Client: Which surface of the target, a pyrin domain-containing protein from Carangaria, does my antibody Fv cover?

Target: MSFDFIKQILLETLNGLSHKELKKYKWFLQFSYFKRGLPQIPWSQLEKADRAELVDLMMEMCDQQSVEVTREVFMDMNRTDLVQRLSETSSGLGVNFNYTKKLSLKEN

Starting Fv: VH: EVQLVESGGGVVQPGGSLRLSCVASGFTFSNNWMNWVRQAPGKGLEWVAFVTLHGSVQYYAESVRGRFTISRDDSKNTVFLQMDSLRPEDTAIYYCAKVDIGDSSYSSPNDLDHWGQGTLVTVSS VL: QSALTQPASVSGSPGQSITISCTGTTSKFEDYGPVSWYQQHPGKAPKAIIFDVDERPSGISNRFSGSKFGNTASLTISGLQAEDEADYYCAAIDENFQPLFGGGTKVTVL

Computed backbone of the complex, before any changes:
């Protein structure tokens, strides 16, 4: 899968979010990284990032899994409408991702 | 009207167990993260645990990890806290509190928009 | 030792403005994300008064306002009233998704 193609999907998706939705996305993105055992992006950096900068940060963290991470974020936000929009954006660009893998749960 | 009603508190000896319940009404329970927050007599607030939508993830304060278990039953609009191996320092009022995951003014699990009145747990030796 | 430090008490006269600080014990408080504030009257459950640094939940008087600058968040109560006498707690979530409460500030109206 092209690195530039994944970036295009993410940017188009994030450009479709309101400012309030983007703030929630950033919080749940960190939640997704925490669940995956990935390092946290410092909040001071994350809050200042515009949508293009955020995509670059995400690609550095997860690269080709970043669309799957975004789907997980929208599921955690209880936003199945955004999950559908992400799938439509991906299909419109000729990409299908496997969403069958389960995430590691934080220990109880 | 949003209501959260805690029950199950009481007096127990060290090493004992209690199960707290919090019954919710007046909102869509399945769209909310649920939390337990405690307050020892004369002390401040201490977060204990939270559970995400559908019970998929549970988080615990280090002081209770391995001893307490949070769970939810969405069909009964109820969140539970199973407390095992209780210690005197667990003595507190235990509050149930919620976080609406919708697009309200909330962005984190400590945006606790409604709280119950609490249930008292006393662990005495 | 709390990661969020509040003064133990703050007092003011009716009609005045007071400010309650909430300071991270390290410079990483900026990395803890949004700050919430809770009011608790004696014998009562806490009540949310500020989310996301400066947003008031529905039903909260505009006399309550929040801000954050660097390592310190602040709650300001303007037009102080007797009913504002209560304990106030700040809260944030750290990088391990652990909610943290400050130690609390008792507000006295003289």
């Amino acid at each position: 899968m092209s690195f530039d193609f994944i970036k295009q999907i993410l940017l188009e998706t994030l450009n479709g979010l309101s400012h309030k939705e983007l703030k929630k996305y950033k919080w749940f993105l960190q939640f997704s990284y925490f669940k995956r055992g990935l390092p946290q992006i410092p909040w001071s950096q994350l809050e200042k990032a515009d949508r293009a900068e955020l995509v670059d940060l995400m690609m550095e963290m997860c690269d080709q899994q970043s669309v799957e991470v975004t789907r997980e974020v929208f599921m955690d936000m209880n936003r199945t409408d955004l999950v559908q929009r992400l799938s439509e954006t991906s299909s419109g660009l000729g990409v299908n991702f496997n969403y069958t893998k389960k995430l590691s749960l934080k220990e109880n | 009207e949003v209501q959260l009603v805690e029950s199950g508190g009481g007096v127990v000896q060290p090493g004992g167990s209690l199960r707290l319940s919090c019954v919710a009404s007046g909102f869509t329970f399945s769209n909310n993260w649920m939390n337990w927050v405690r307050q020892a007599p004369g002390k401040g607030l201490e977060w204990v645990a939270f559970v995400t939508l559908h019970g998929s993830v549970q988080y615990y304060a280090e002081s209770v990890r391995g001893r307490f278990t949070i769970s939810r039953d969405d069909s009964k609009n109820t969140v539970f806290l199973q407390m095992d191996s209780l210690r005197p320092e667990d003595t507190a009022i235990y509050y149930c509190a919620k976080v609406d995951i919708g697009d309200s003014s909330y962005s984190s699990p400590n945006d606790l928009d409604h709280w119950g009145q609490g249930t008292l747990v006393t662990v005495s030796s | 030792q709390s990661a969020l430090t509040q003064p133990a008490s703050v007092s003011g006269s009716p009609g005045q403005s007071i400010t309650i600080s909430c300071t991270g014990t390290t410079s990483k408080f900026e990395d803890y994300g949004p700050v919430s504030w809770y009011q608790q009257h004696p014998g009562k459950a806490p009540k949310a008064i500020i989310f996301d640094v400066d947003e008031r939940p529905s039903g909260i008087s505009n006399r309550f306002s929040g801000s954050k600058f660097g390592n310190t968040a602040s709650l300001t109560i303007s037009g102080l009233q007797a009913e504002d006498e209560a304990d106030y707690y700040c809260a944030a979530i750290d990088e391990n998704f652990q909610p943290l409460f400050g130690g609390g500030t008792k507000v006295t109206v003289l």

Consultant: A mostly helical patch with aromatic Trp27, Phe28, Phe31 and Phe34, bordered by lysines and loops. Every structure and outcome here is computed, and nothing is measured. Numbering is sequential along each chain. Each design is compared with the reference, the best so far, and only improvements carry forward.

Client: Does heavy-chain p.Ser104Glu outperform the starting design at binding?

Consultant: Yes, it is predicted to, and becomes the reference. This CDR-H3 position only grazes target Lys20 and Lys24, before and after, though negative charge may suit those neighbours. Light-chain Pro34 gains target Trp43, while heavy-chain Gly102 loses its backbone hydrogen bond to Lys24.

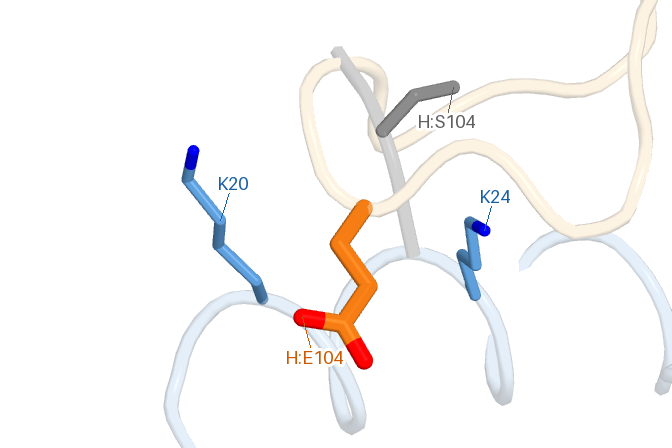
Heavy-chain p.Ser104Glu near target Lys20 and Lys24, with the old side chain gray, the new orange and target residues blue. The close-ups each come from a single predicted structure, whose polar contacts are dashed; a bond that most other predictions lack is treated as absent in the text.

Client: Explain briefly how heavy-chain p.Ser56Thr changes binding.

Consultant: It erodes predicted binding. In CDR-H2, serine makes no lasting contact, whereas threonine packs against and hydrogen-bonds to target Asp76. Losses elsewhere may outweigh that: heavy-chain Thr52 leaves target Phe31, and light-chain Asp31 leaves target Pro42 and Trp43.

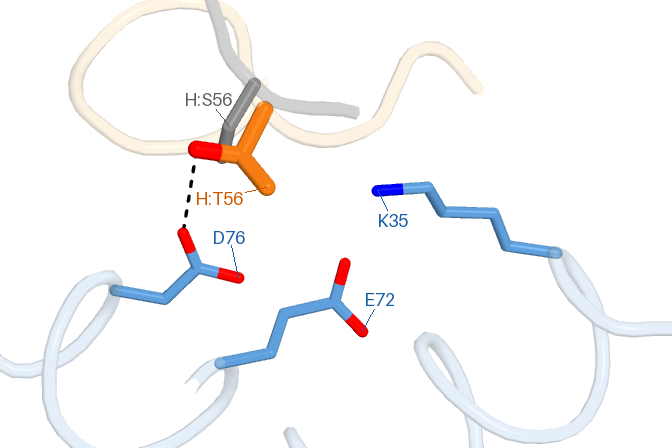
Heavy-chain p.Ser56Thr with target Lys35, Glu72 and Asp76, the old binder overlaid on the new pose.

Client: For heavy-chain p.Val57Thr, which way does binding move?

Consultant: Upward in the predictions, making this the reference. Valine in CDR-H2 touches target Phe31 and Lys35; the similarly shaped but more polar threonine keeps only Phe31. Light-chain Phe97 also loses target Trp27, so the contacts don't explain the gain.

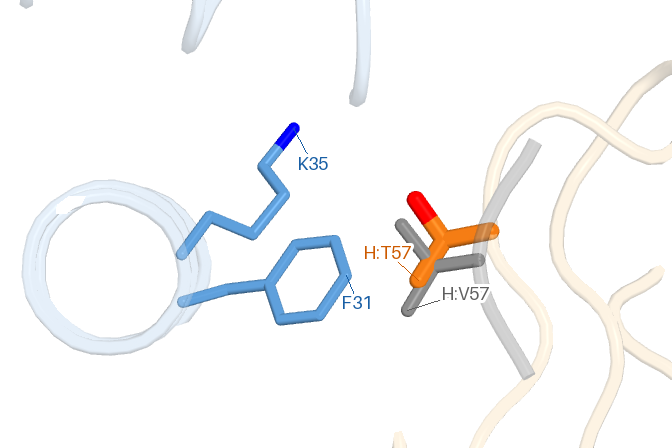
Heavy-chain p.Val57Thr beside target Phe31 and Lys35.

Client: Does heavy-chain p.Pro109Phe raise, lower or preserve binding?

Consultant: It lowers predicted binding. This CDR-H3 proline rests on target Trp27, whereas phenylalanine meets Phe31, and light-chain Ile93 loses Trp27 too. The large ring may disturb packing around that tryptophan.

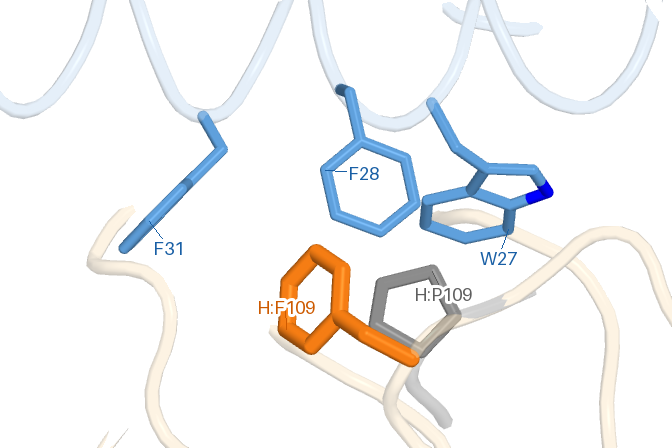
Heavy-chain p.Pro109Phe among target Trp27, Phe28 and Phe31.

Client: Would I regret ordering light-chain p.Gly33Ile?

Consultant: Probably; predicted binding gets far worse. The CDR-L1 glycine just brushes target Trp27 and Trp43. Isoleucine packs against Trp27, but light-chain Pro34 loses that contact, and heavy-chain Phe50 and Thr57 leave target Phe31. The loop may need glycine's small size or backbone freedom.

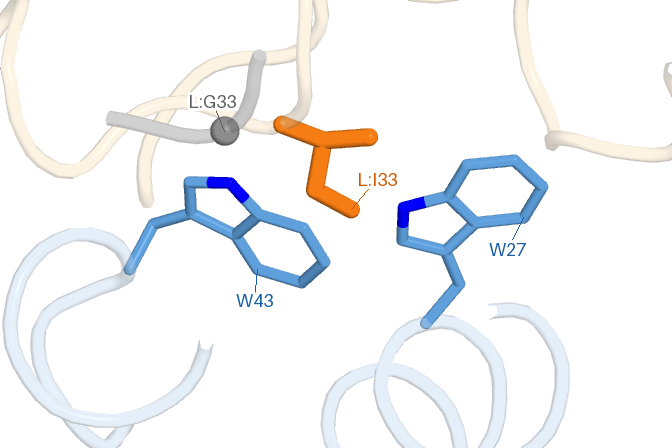
Light-chain p.Gly33Ile near target Trp27 and Trp43.

Client: Does heavy-chain p.Thr57Met outperform the reference?

Consultant: No, it is predicted to underperform badly. Methionine trades threonine's contact with target Phe31 for Lys35. Other binder residues reach Phe31, but heavy-chain Thr52 leaves it and Ile101 leaves target Met77. A short, branched side chain seems to fit better here.

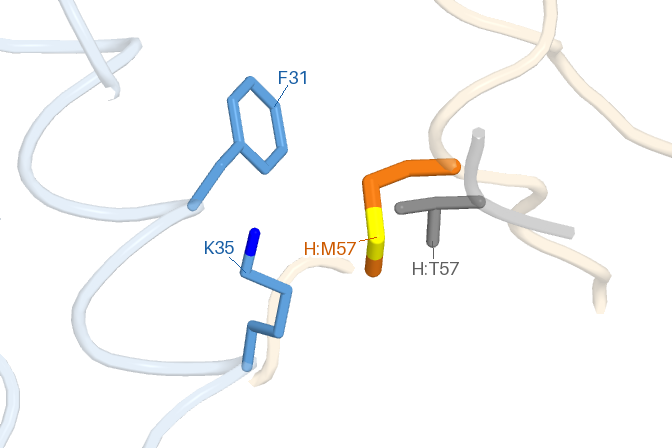
Heavy-chain p.Thr57Met with target Phe31 and Lys35.

Client: How does heavy-chain p.Asn31Asp/p.Glu104Asp/p.Pro109Phe with light-chain p.Glu95Ser change binding?

Consultant: It erodes modelled binding. In the current reference, heavy-chain Glu104 forms a salt bridge with target Arg79, despite lying near negative Glu21; the shorter aspartate loses that bridge. Heavy-chain position 31 keeps its hydrogen bond to target Asn78, and light-chain position 95 still skims Gln40. Heavy-chain Phe109 now touches both Trp27 and Phe31, but is unfavorable alone, so the lost bridge need not be the cause.

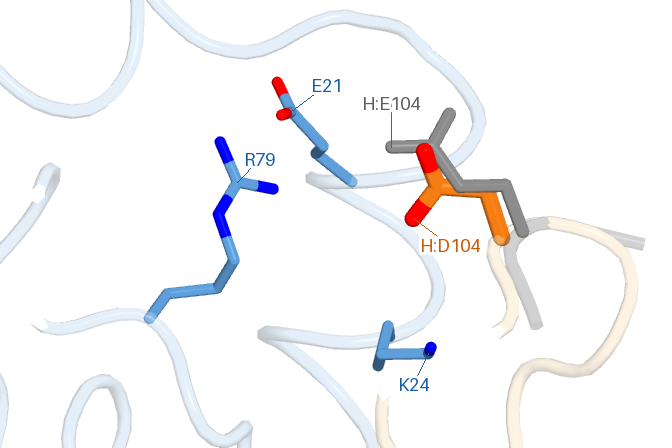
Heavy-chain p.Glu104Asp with target Glu21, Lys24 and Arg79.

Client: Which direction does binding take with heavy-chain p.Trp33Phe/p.Tyr59Met/p.Ile101Phe and light-chain p.Phe97Thr?

Consultant: Upward: predicted binding improves, and this becomes the reference. On the heavy chain, Phe33 keeps target Phe28 and Phe31, and Met59 adds Phe31 to Phe34. Heavy-chain Phe101 retains Phe28 and packs against Lys24, giving up Met77 and a backbone hydrogen bond. Light-chain Thr97, in CDR-L3, keeps Phe31, exchanges Gln30 and Phe34 for Trp27, and hydrogen-bonds to Gln40. Redistributed bulk may fit the aromatic patch better, but no single mutation can take the credit.

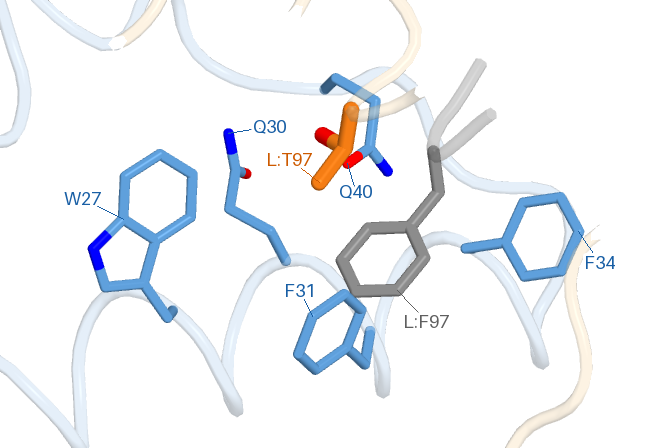
Light-chain p.Phe97Thr with target Trp27, Gln30, Phe31, Phe34 and Gln40.

Client: Is binding raised, lowered or preserved by heavy-chain p.Phe33Trp/p.Ser56Arg with light-chain p.Asp31Ser/p.Thr97Met?

Consultant: Sharply lowered, by prediction. Heavy-chain Trp33 keeps the same partners. Heavy-chain Ser56, by now hydrogen-bonded to target Lys35 and Asp76, becomes an arginine that pairs with Asp76 but may be repelled by Lys35. Light-chain Ser31 loses aspartate's hold on target Pro42, Trp43 and Ser44. Light-chain Met97 packs more widely but drops the Gln40 hydrogen bond. Any of these could contribute.

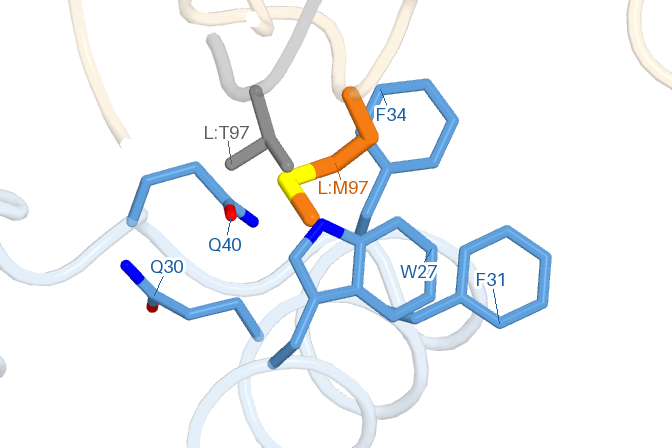
Light-chain p.Thr97Met with target Trp27, Gln30, Phe31, Phe34 and Gln40.

Client: Is heavy-chain p.Pro109Leu something I'd regret ordering?

Consultant: Not really; expected binding is about unchanged, so the reference stays. Leucine covers target Trp27 and Phe31, as proline now does. A moderate aliphatic side chain seems acceptable here.

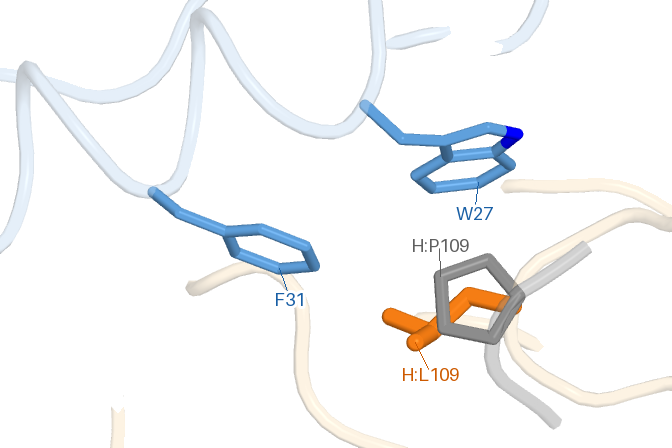
Heavy-chain p.Pro109Leu beside target Trp27 and Phe31.

Client: Does heavy-chain p.Leu53Met/p.Ser107Trp/p.Ser108Gly with light-chain p.Ile93Tyr outperform the reference?

Consultant: No, it falls far short in the predictions. Heavy-chain Met53 keeps target Phe28 and Met77, and light-chain Tyr93 keeps Trp27. Heavy-chain Trp107 finds no stable partner where serine grazes Lys23 and Trp27, while Gly108 gives up serine's packing against Trp27. Backbone hydrogen bonds to target Lys24 and Lys35 also disappear. CDR-H3 may sit less well, though the cause isn't isolated.

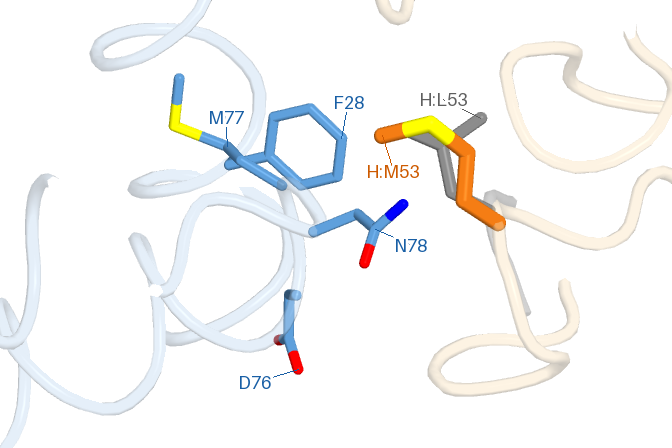
Heavy-chain p.Leu53Met with target Phe28, Asp76, Met77 and Asn78.

Client: What does light-chain p.Asp31Ser alone do to binding?

Consultant: It leaves predicted binding roughly as is, and isn't kept. Serine retains packing against target Pro42 and the backbone hydrogen bond with Trp43. The bond to target Ser44 goes, but the backbone of light-chain Glu30 supplies one, perhaps compensating.

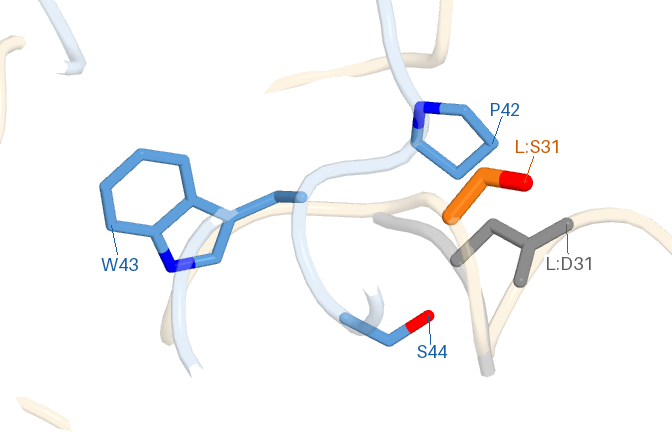
Light-chain p.Asp31Ser near target Pro42, Trp43 and Ser44.

Client: Which way does binding go with heavy-chain p.Asp103Asn and light-chain p.Asp31Asn/p.Gly33Ser/p.Thr97Gly?

Consultant: Steeply downward, as modelled. Both asparagines preserve the aspartates' contacts, although heavy-chain Glu104 loses the salt bridge it now makes with target Lys20. Light-chain Gly97 abandons target Trp27, Phe31 and Gln40. Light-chain Ser33 meets Trp27 while Pro34 loses it, echoing the isoleucine design, but the blame can't be apportioned.

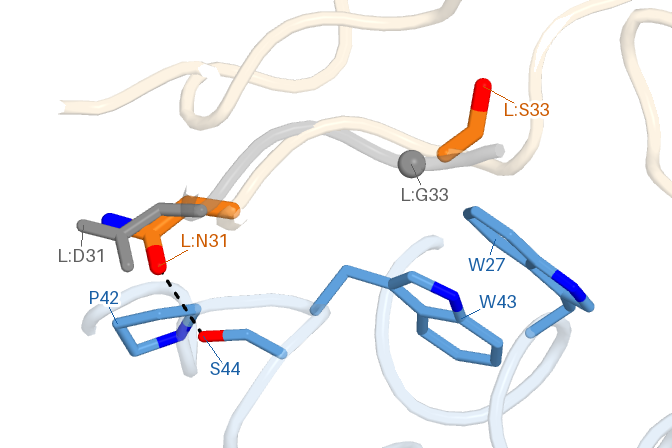
Light-chain p.Asp31Asn/p.Gly33Ser with target Trp27, Pro42, Trp43 and Ser44.

Client: Does heavy-chain p.Phe33Tyr/p.Ser56Tyr/p.Tyr106Trp with light-chain p.Asp31Arg raise, lower or preserve binding?

Consultant: It greatly lowers computed binding. On the heavy chain, Tyr33 keeps target Phe28 but loses Phe31, as does Met59. Tyr56 replaces serine's hydrogen bonds with packing against target Met75 and Asp76, and Trp106 shifts from target His19, Lys20 and Lys23 to Lys24 and Trp27. Light-chain Arg31 loses the bond to Ser44. Poorer coverage of Phe31 is one plausible cause.

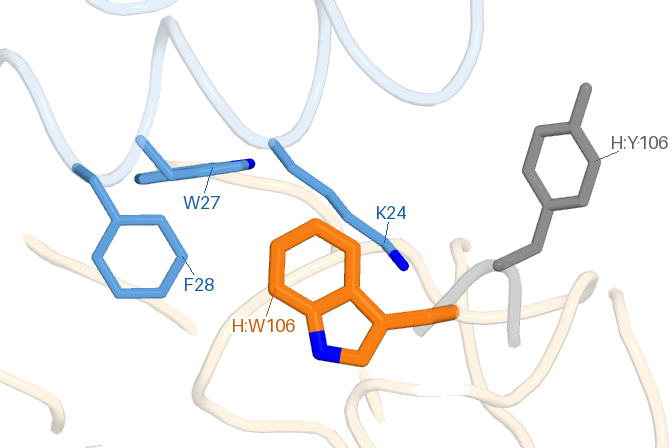
Heavy-chain p.Tyr106Trp with target Lys24, Trp27 and Phe28, the old binder overlaid on the new pose.

Client: Would I regret ordering heavy-chain p.Tyr106Trp by itself?

Consultant: Not really; predicted binding is much the same, and the reference stands. Tryptophan again trades packing against target His19 and Lys20, plus a backbone hydrogen bond to Lys23, for Lys24 and Trp27. That suggests the previous drop depends on its companion mutations.

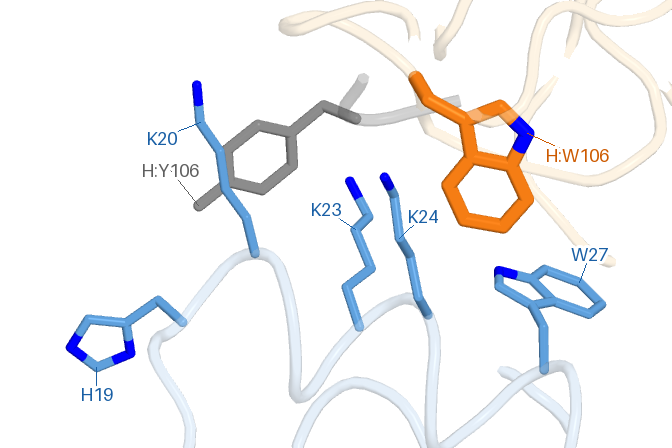
Heavy-chain p.Tyr106Trp among target His19, Lys20, Lys23, Lys24 and Trp27.

Client: Which design comes out best?

Consultant: Heavy-chain p.Trp33Phe/p.Val57Thr/p.Tyr59Met/p.Ile101Phe/p.Ser104Glu with light-chain p.Phe97Thr. It is predicted to bind far better than the start, with a confidently modelled interface.

Final Fv: VH: EVQLVESGGGVVQPGGSLRLSCVASGFTFSNNFMNWVRQAPGKGLEWVAFVTLHGSTQMYAESVRGRFTISRDDSKNTVFLQMDSLRPEDTAIYYCAKVDFGDESYSSPNDLDHWGQGTLVTVSS VL: QSALTQPASVSGSPGQSITISCTGTTSKFEDYGPVSWYQQHPGKAPKAIIFDVDERPSGISNRFSGSKFGNTASLTISGLQAEDEADYYCAAIDENTQPLFGGGTKVTVL

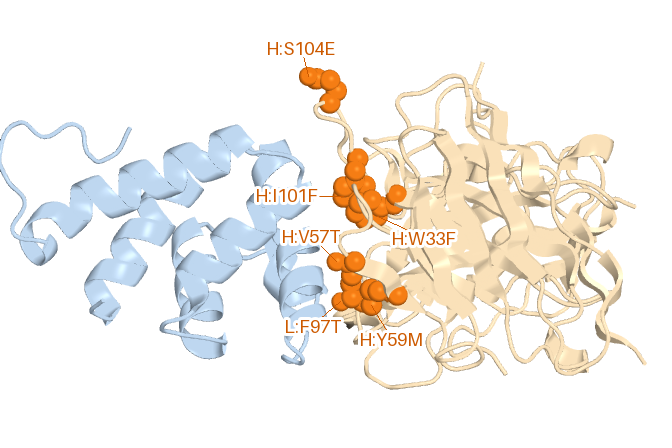
The final complex, target pale blue and binder pale orange, with side chains that differ from the start as orange spheres.

Client: So what does this target want from a binder?

Consultant: The predictions favor close, mostly hydrophobic coverage of target Trp27, Phe28, Phe31 and Phe34. Heavy-chain Phe33, Met59 and Phe101 with light-chain Thr97 provide it as a set, alongside a short threonine at heavy-chain 57 and proline or leucine at 109.

Around the rim, they favor heavy-chain Glu104 near target Lys20 and a small serine at heavy-chain 56 beside target Lys35 and Asp76. Heavy-chain 106 accepts tyrosine or tryptophan, and light-chain 31 accepts aspartate or serine.

They disfavor replacing light-chain Gly33 or enlarging heavy-chain Ser56, and argue against methionine at heavy-chain 57 and phenylalanine at 109. Above all, avoid buying a new contact at the cost of existing packing around target Trp27 and Phe31.